# Antibody side chains against a BLUF domain-containing protein

A protein surface that mixes charged groups, small nonpolar side chains and exposed backbone poses a problem of compensation: a binder must replace the water it strips from polar atoms while still fitting the shape beneath. Here that surface belongs to a BLUF domain-containing protein from Gammaproteobacteria, and the binder is an antibody Fv. All structures and effects on binding described here come from a prediction model, and none is a laboratory measurement.

Target sequence: MKLTERFEAGTWVRAAFCSEANFSHWADPRGTELEVSRILYPAPRSRHFEMIGGIFHSGDHFYLQVIEGPVESVEWYLERAEDDVRHAKFRLITADAAETRRFEPGTLRYVGGYAQLHALQVAHGLDSFNPYRYTAEMIEDFVALADEQDSARASR

Starting design: VH: QVQLVESGGGVVQPGRSLRLSCAASGFTLSNDKMHWVRQAPGKGLEWVAIIKGVLERKYYADSVKGRFTISRDNSKNTLHLQMNSLRAEDTAIYYCARAIEGPINSLHDHYMDVWGQGTTVTVSS VL: QSVLTQPPSVSEAPRQRVTISCSGSSSNIGAGTVNWYQQFPGKAPKLLIYYNKKRPSGVSDRFSGSKSGTSASLAISGLQSEDEAYYYCAAYDYSRKVDVFGGGTKLTVL

Predicted complex (target, then binder):
């Protein structure tokens, strides 16, 4: 289903999706995170991409991204992401109107901190990073964890 | 068959407390979203509270915040509403309802597909 | 006062079509989806329309929902006496962070 059928034009939305790595033809010896960055920035000169802000995490060949922006730009991004052959099994997890903007447009930032993320997963009854098992509530808490990491980094 | 049955309503004086219960059968109260919705005599529906997720996050209408507490006992498959400091304007039929999500998971886009028959609370002197 | 505005009542003759409006704002109907509930006197509400226009199993295709901008509409065609009920629209309100209902519309079949 298209987000533009669900949300009015210009509505600020936040969406989460996951996928599995499919890098066998594209693997860079410097590692999986470099391959993920190539997926995350497929068209940096696009007007739609300049309106998108977000976060991502990768592990165990899984990718999780949370992006936000005007619904047309978010839908544009999701369509490109779904068609990208460097990953497979694209699944949109959540999509909601966003009352506040959380991520700087034109930037996708990696969310690390395995100990904090692991603790959060345990609190939600999860034993490992598998975003196909994430609920909407887990996505909300993942976004909040990223805000906390931004605040910590911004304080020097 | 999926069913919700409310109980615990009654007639009480202002300032007193009541505890409502909602027994679920035909499904397990798990990490799903559960609501309380009320309807004053001759009036429309008013949303009261939700409990959701494995962390049991709780949200309330401004009219009841600080006075009402929603809770869930998964071992007894029961939802509760503790109502303290009751006021005349709390007089209503109280329904519990189960919410489901649409084709895409959402924090907010949910639909109340199963309702109980309600329990009546009357607050008068 | 209800956050979502509905006419207090509508009436129409049997076999005709009636439309019940629901007016909201960019923080509720404009941002998300609209549900409709049917309630007979003395009974609990029943889900009639969800996700703006979808019908649950067992709901007649005489009922249809639509949304445009910050407003939603419930249409009932081929009106029958058993359609006499109260009808409520509902949505989440992102600014209030709560679910909201319309005030309800009493449908009378003349």
């Amino acid at each position: 289903m298209k987000l533009t059928e669900r949300f009015e034009a210009g509505t600020w939305v936040r969406a989460a999706f996951c996928s599995e790595a499919n890098f066998s033809h594209w693997a860079d010896p410097r590692g999986t995170e470099l391959e993920v960055s190539r997926i995350l920035y497929p068209a940096p000169r696009s007007r739609h991409f300049e309106m998108i802000g977000g976060i991502f995490h990768s592990g165990d060949h899984f990718y999780l991204q949370v992006i936000e922006g005007p619904v047309e730009s978010v839908e544009w991004y999701l369509e490109r992401a779904e068609d990208d052959v460097r990953h497979a099994k694209f699944r949109l997890i959540t999509a909601d109107a966003a009352e506040t903007r959380r991520f700087e447009p034109g930037t996708l930032r990696y969310v690390g901190g395995y100990a904090q993320l692991h603790a959060l997963q345990v609190a939600h009854g999860l034993d490992s990073f598998n975003p196909y098992r994430y609920t909407a509530e887990m996505i909300e808490d993942f976004v909040a964890l990223a805000d906390e990491q931004d605040s910590a980094r911004a304080s020097r | 068959q999926v069913q919700l049955v409310e109980s615990g309503g009654g007639v009480v004086q202002p300032g007193r407390s009541l505890r409502l219960s909602c027994a679920a059968s035909g499904f397990t109260l798990s990490n799903d979203k559960m609501h309380w919705v009320r309807q004053a005599p001759g009036k429309g529906l008013e949303w009261v509270a939700i409990i959701k997720g494995v962390l049991e996050r709780k949200y309330y209408a401004d009219s009841v915040k600080g006075r009402f507490t929603i809770s869930r006992d998964n071992s007894k498959n029961t939802l509760h509403l503790q109502m303290n400091s009751l006021r005349a304007e709390d007089t209503a039929i109280y329904y519990c309802a189960r919410a489901i999500e649409g084709p895409i998971n959402s924090l907010h886009d949910h639909y109340m597909d199963v309702w109980g028959q309600g329990t009546t609370v009357t607050v008068s002197s | 006062q209800s956050v979502l505005t509905q006419p207090p009542s509508v009436s129409e003759a049997p076999r005709q079509r009636v439309t019940i409006s629901c007016s909201g704002s960019s923080s509720n109907i404009g941002a998300g989806t609209v549900n409709w509930y049917q309630q007979f006197p003395g009974k609990a509400p029943k889900l009639l329309i969800y996700y703006n226009k979808k019908r649950p199993s067992g709901v007649s295709d005489r009922f249809s929902g639509s949304k445009s901008g910050t407003s939603a509409s419930l249409a009932i065609s081929g009106l029958q006496s058993e359609d006499e009920a109260y009808y409520y629209c509902a949505a989440y309100d992102y600014s209030r962070k709560v679910d909201v209902f319309g005030g309800g519309t009493k449908l009378t079949v003349l």

Residues are numbered sequentially along each chain, without an antibody numbering scheme. Binder residues are labelled heavy or light. Each candidate is made from the running best and compared with it. The first running best is the starting design, which the model cannot place on the target with confidence.

## 1. Heavy L55I + R57N + S106T + L107M

This candidate ranks lower than the starting design. In CDR-H2 it rearranges the branching of a hydrophobic side chain and removes a positive charge. In CDR-H3 it adds a methyl group beside a hydroxyl and exchanges leucine for the more flexible methionine. Neither design has a dependable pose, so no contact explains the drop and no single mutation can be blamed.

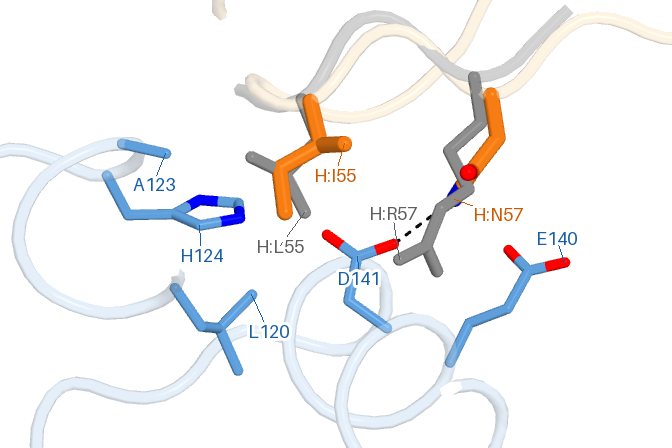
Heavy L55I + R57N with target L120, A123, H124, E140 and D141, the old binder laid onto the new pose; in close-ups, old side chains are gray, new ones orange and target residues blue. The close-ups each come from a single predicted structure, whose polar contacts are dashed; the text goes by what most predictions agree on, which may be fewer bonds.

## 2. Heavy R57N + D109Q + light G30H + T33E

These mutations come out behind in the prediction. The heavy chain trades a positive charge in CDR-H2 and a negative one in CDR-H3 for neutral amides, while CDR-L1 gains an imidazole ring and a carboxylate. The placement stays uncertain. Heavy R57N appears in both candidates so far, but its companions prevent a verdict on it.

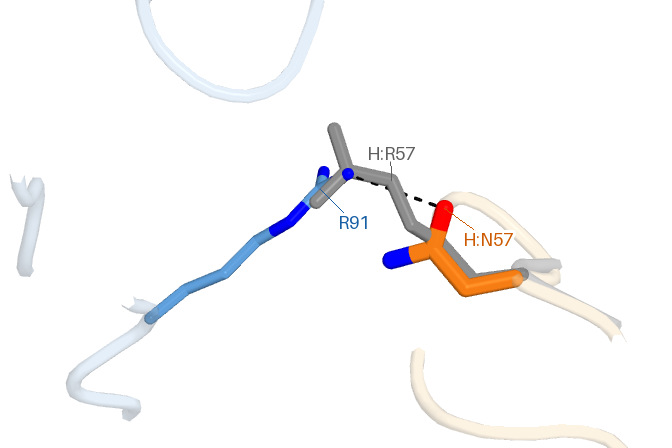
Heavy R57N with target R91, the old binder laid onto the new pose.

## 3. Heavy H108Y

By the model, heavy H108Y is less likely to bind. Tyrosine puts a larger ring and a hydroxyl into CDR-H3. Aromatic residues often serve antibody interfaces well, but this one produces no reliable pose, and the reason for the loss is unresolved.

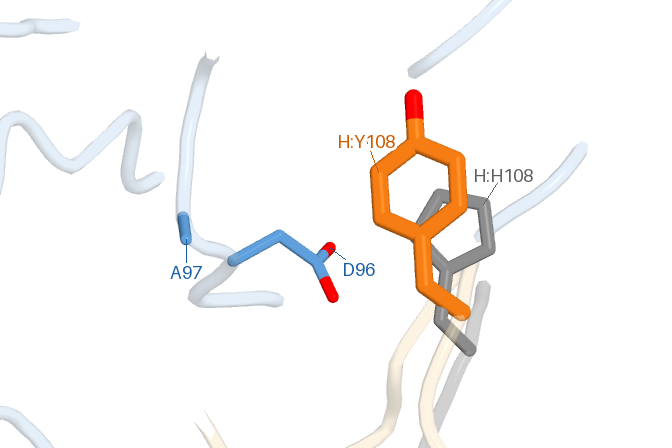
Heavy H108Y with target D96 and A97.

## 4. Light K97N

Light K97N also ranks lower. It replaces a long, positively charged side chain in CDR-L3 with a short amide. Losing a cation could matter against an acidic target, though there are no trustworthy contacts to support that reading.

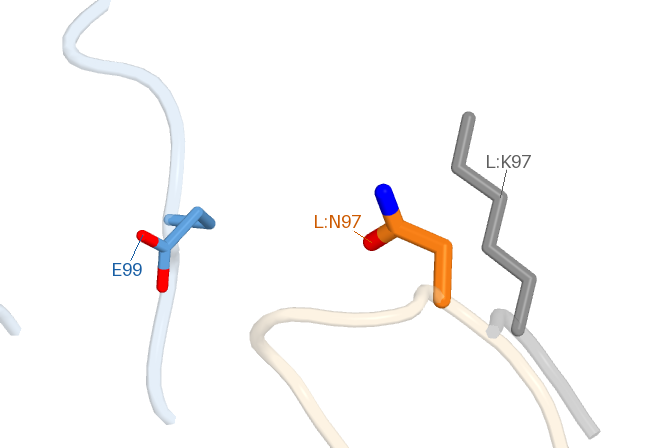
Light K97N with target E99.

## 5. Heavy G53S

The prediction puts heavy G53S behind the starting design. Serine adds a small polar side chain to CDR-H2 and restricts the backbone angles that glycine allows. Either change could be the cost, and the still unsettled pose cannot distinguish them.

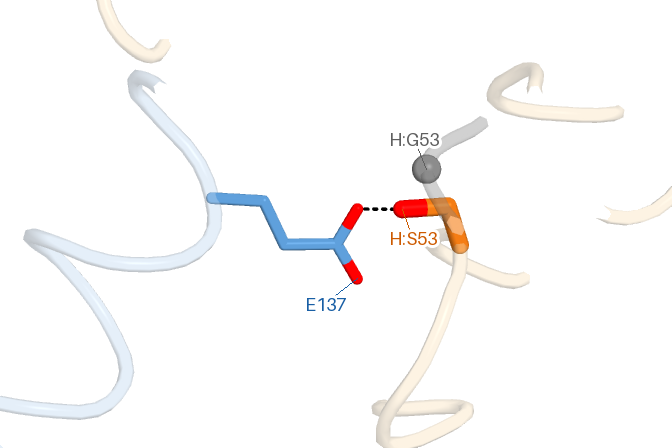
Heavy G53S with target E137.

## 6. Heavy L55P + H108R + light T33G + Y94L

This combination ranks lower. It stiffens CDR-H2, adds a positive charge to CDR-H3, removes a side chain from CDR-L1 and replaces an aromatic residue in CDR-L3 with an aliphatic one. With four loops altered and no firm placement, the result says little about any one position. The starting design remains the running best.

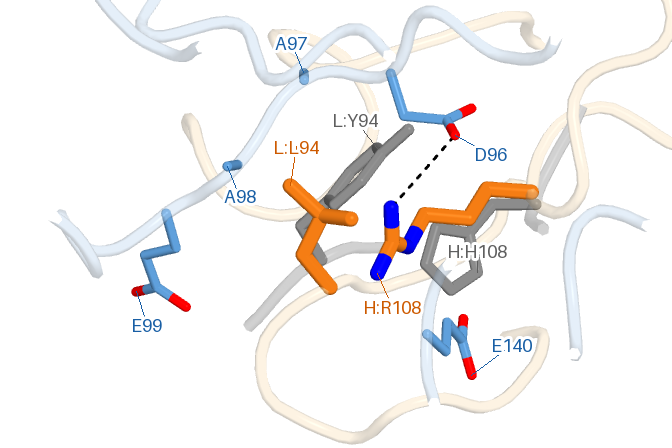
Light Y94L and heavy H108R with target D96, A97, A98, E99 and E140.

## 7. Heavy N105Q

Heavy N105Q ranks far higher and becomes the running best. One extra methylene in CDR-H3 takes the model from an uncertain placement to a defined interface. The backbone of heavy Q105 forms hydrogen bonds with the backbone of target I93 and A95, which lie in a strand. Its side chain lies against target T135 and hydrogen bonds to the backbone of target Y134 and A136.

Glutamine's longer reach may help seat the loop against the strand. The asparagine has no reliable pose for comparison, however, and the result does not show that an amide is the only way to hold the loop there.

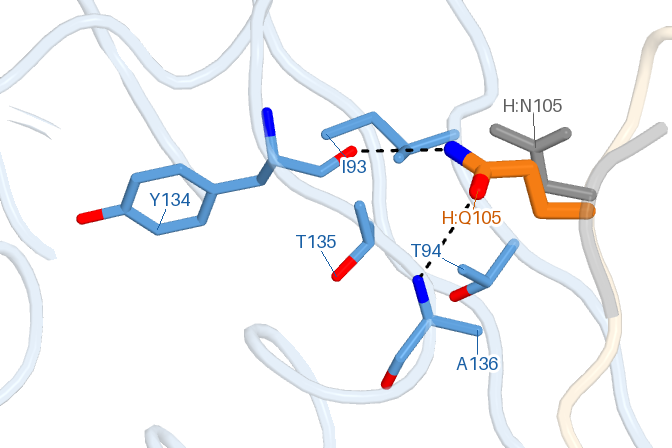
Heavy N105Q with target I93, T94, Y134, T135 and A136.

## 8. Heavy K52R

Heavy K52R comes out ahead in the prediction and is carried forward. The lysine in CDR-H2 only grazes target E137. Arginine rests against that residue and forms salt bridges with both E137 and E140, while heavy R57 gains its own salt bridge to target E140.

Both side chains are positive, so the benefit probably lies in geometry. The broad guanidinium group reaches farther and offers hydrogen bond donors in several directions, which suits glutamates spaced about a helical turn apart.

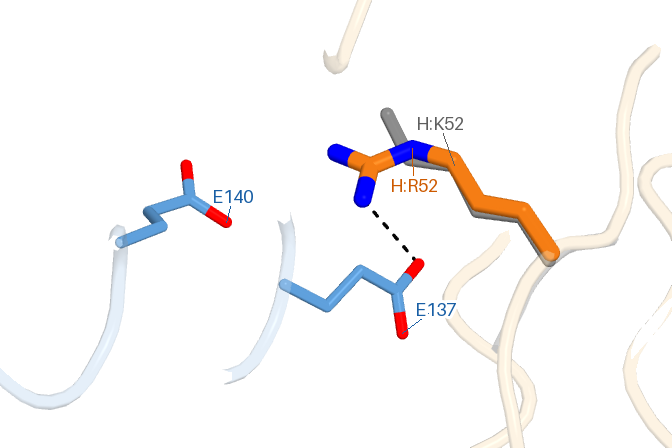
Heavy K52R with target E137 and E140.

## 9. Heavy L55M

With heavy L55M, the ranking is essentially unchanged. Leucine in CDR-H2 sits against target A123 and H124, whereas methionine lies against target E137. Elsewhere, heavy D109 loses its packing against target R6. The position seems able to trade one contact surface for another without a net gain, and the running best keeps leucine.

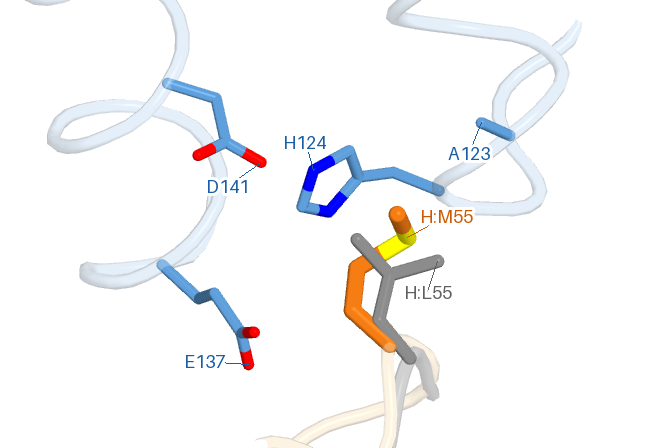
Heavy L55M with target A123, H124, E137 and D141.

## 10. Heavy E56D

Heavy E56D comes out about level. Neither glutamate nor the shorter aspartate makes a lasting target contact from this CDR-H2 position, and the charge is the same, which plausibly explains the indifference. The backbone hydrogen bond between heavy Q105 and target A95 disappears without an evident penalty. The mutation is not kept.

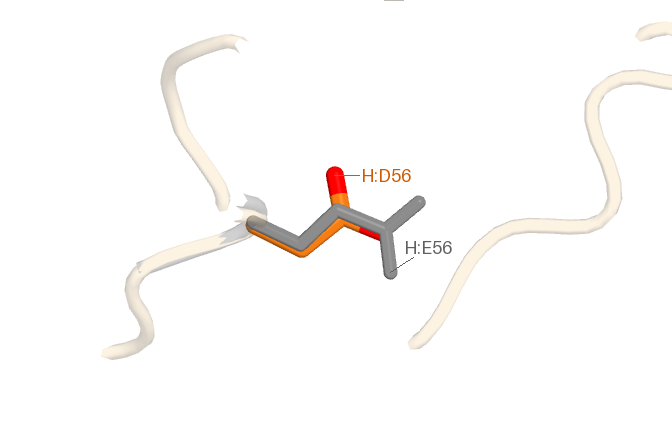
Heavy E56D, with no target residue close enough to be drawn.

## 11. Heavy A99S + Q105P + light S26K + Y94L

By the model, this candidate is more likely to bind, and all four mutations enter the running best. Heavy P105 gives up glutamine's contacts with target Y134, T135 and A136, along with the backbone bond to I93. It keeps the backbone bond to target A95, packs against L92 and T94, and accepts a hydrogen bond from target R6 through its own backbone. Proline has no backbone NH to donate, but its ring may fix CDR-H3 in a shape that fits the strand.

In CDR-L3, light Y94 touches target A97, while leucine covers A97, A98 and E99. Heavy position 99 has no persistent target contact before or after, and light position 26 only brushes target E8 either way. Elsewhere, heavy R57 gains packing against target E140 and heavy H108 against D96. Heavy L55 leaves target H124, heavy D109 loses packing against R6, and light K97 loses a salt bridge to E99.

The contacts point toward the proline and leucine, but neither is tested alone. Light Y94L also appears in candidate 6, which ranks lower on a different background, so the credit belongs to the group.

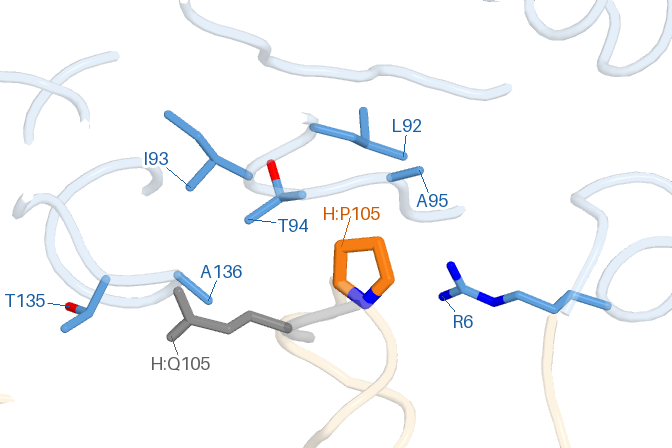
Heavy Q105P with target R6, L92, I93, T94, A95, T135 and A136.

## 12. Light T33Q

Light T33Q falls behind in the prediction and is dropped. Threonine in CDR-L1 packs against target R6, and glutamine replaces that contact with a hydrogen bond to the backbone of the same residue. The compact, branched side chain apparently offers more through its fit than the flexible amide does through a bond that must compete with water.

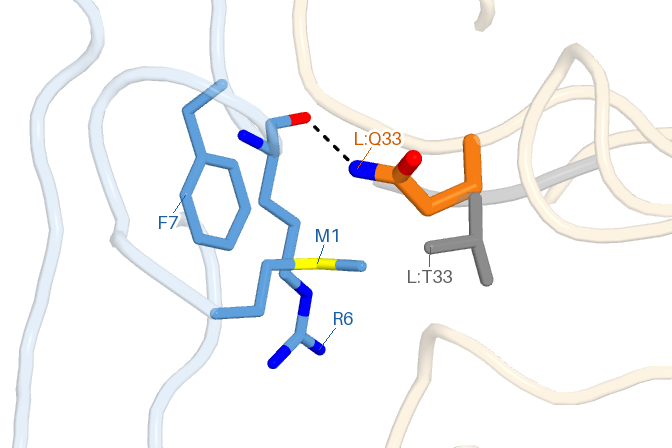
Light T33Q with target M1, R6 and F7.

## 13. Heavy L55F + S106R + L107I + light L94F

This set ranks far lower, and the model can no longer place the binder reliably. All four mutations alter contact residues. In the running best, heavy L55 rests on target D141, and heavy S106 hydrogen bonds to R6 and D96. Heavy L107 bonds through its backbone to target D96 and packs against A136, E137 and E140. Light L94 covers target A97 to E99.

Arginine in place of serine would bring bulk and like charge beside target R6. Isoleucine moves a branch closer to the backbone, and the phenylalanines need more room than the leucines. Any of these could disturb the fit, and none is kept.

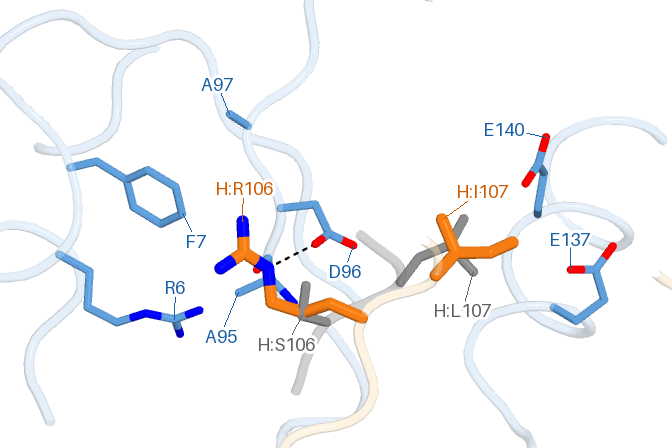
Heavy S106R + L107I with target R6, F7, A95, D96, A97, E137 and E140.

## 14. Heavy D109I

Heavy D109I is far less likely to bind, by the model, and the pose becomes uncertain. The aspartate in CDR-H3 forms a salt bridge with target R6 while sitting close to the like charge of target D96. Isoleucine would relieve that repulsion but cannot pair with arginine. The large drop suggests that the salt bridge is worth much more than the repulsion costs, although a change in loop shape may also contribute.

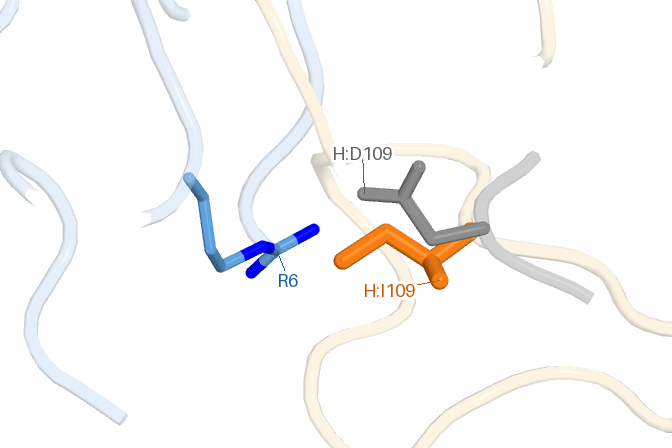
Heavy D109I with target R6, the variant laid onto the earlier design's pose.

## The resulting design

Candidate 11 is the best overall. It ranks far higher than the start and has a confidently predicted interface. Relative to the starting design, it carries heavy K52R + A99S + N105P and light S26K + Y94L.

Final design: VH: QVQLVESGGGVVQPGRSLRLSCAASGFTLSNDKMHWVRQAPGKGLEWVAIIRGVLERKYYADSVKGRFTISRDNSKNTLHLQMNSLRAEDTAIYYCARSIEGPIPSLHDHYMDVWGQGTTVTVSS VL: QSVLTQPPSVSEAPRQRVTISCSGSKSNIGAGTVNWYQQFPGKAPKLLIYYNKKRPSGVSDRFSGSKSGTSASLAISGLQSEDEAYYYCAAYDLSRKVDVFGGGTKLTVL

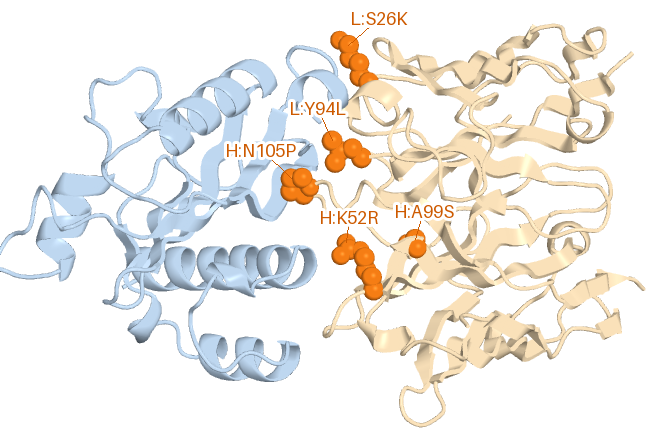
The whole final complex, with the target in pale blue, the binder in pale orange and side chains that differ from the start as orange spheres.

## What this target wants

The predictions favor a CDR-H3 that lies along the target strand from L92 to D96 and engages it through backbone hydrogen bonds. Heavy position 105 is central: glutamine far outranks asparagine, and proline serves in the best combination. Heavy L107 and H108 add backbone bonds to target D96, with the leucine also reaching the neighbouring helix.

Charge is best matched locally. Target E137, E140 and D141 favor long positive side chains, supplied by heavy R52 and R57, and arginine outranks lysine at heavy 52. Target R6 favors a carboxylate at heavy 109 and compact packing at light 33. It is further enclosed by heavy I104, P105 and S106 and by light framework residue K67, which bonds to its backbone.

Around the edges, the best design uses modest aliphatic side chains, with heavy V54 against target A123 and H124 and light L94 against A97 to E99. Light G30 adds a backbone bond to target E8. Conservative changes at heavy 55 and 56 make little predicted difference. The predictions argue against making heavy 109 hydrophobic, lengthening light 33 to glutamine, or adding bulk at several fitted contacts at once.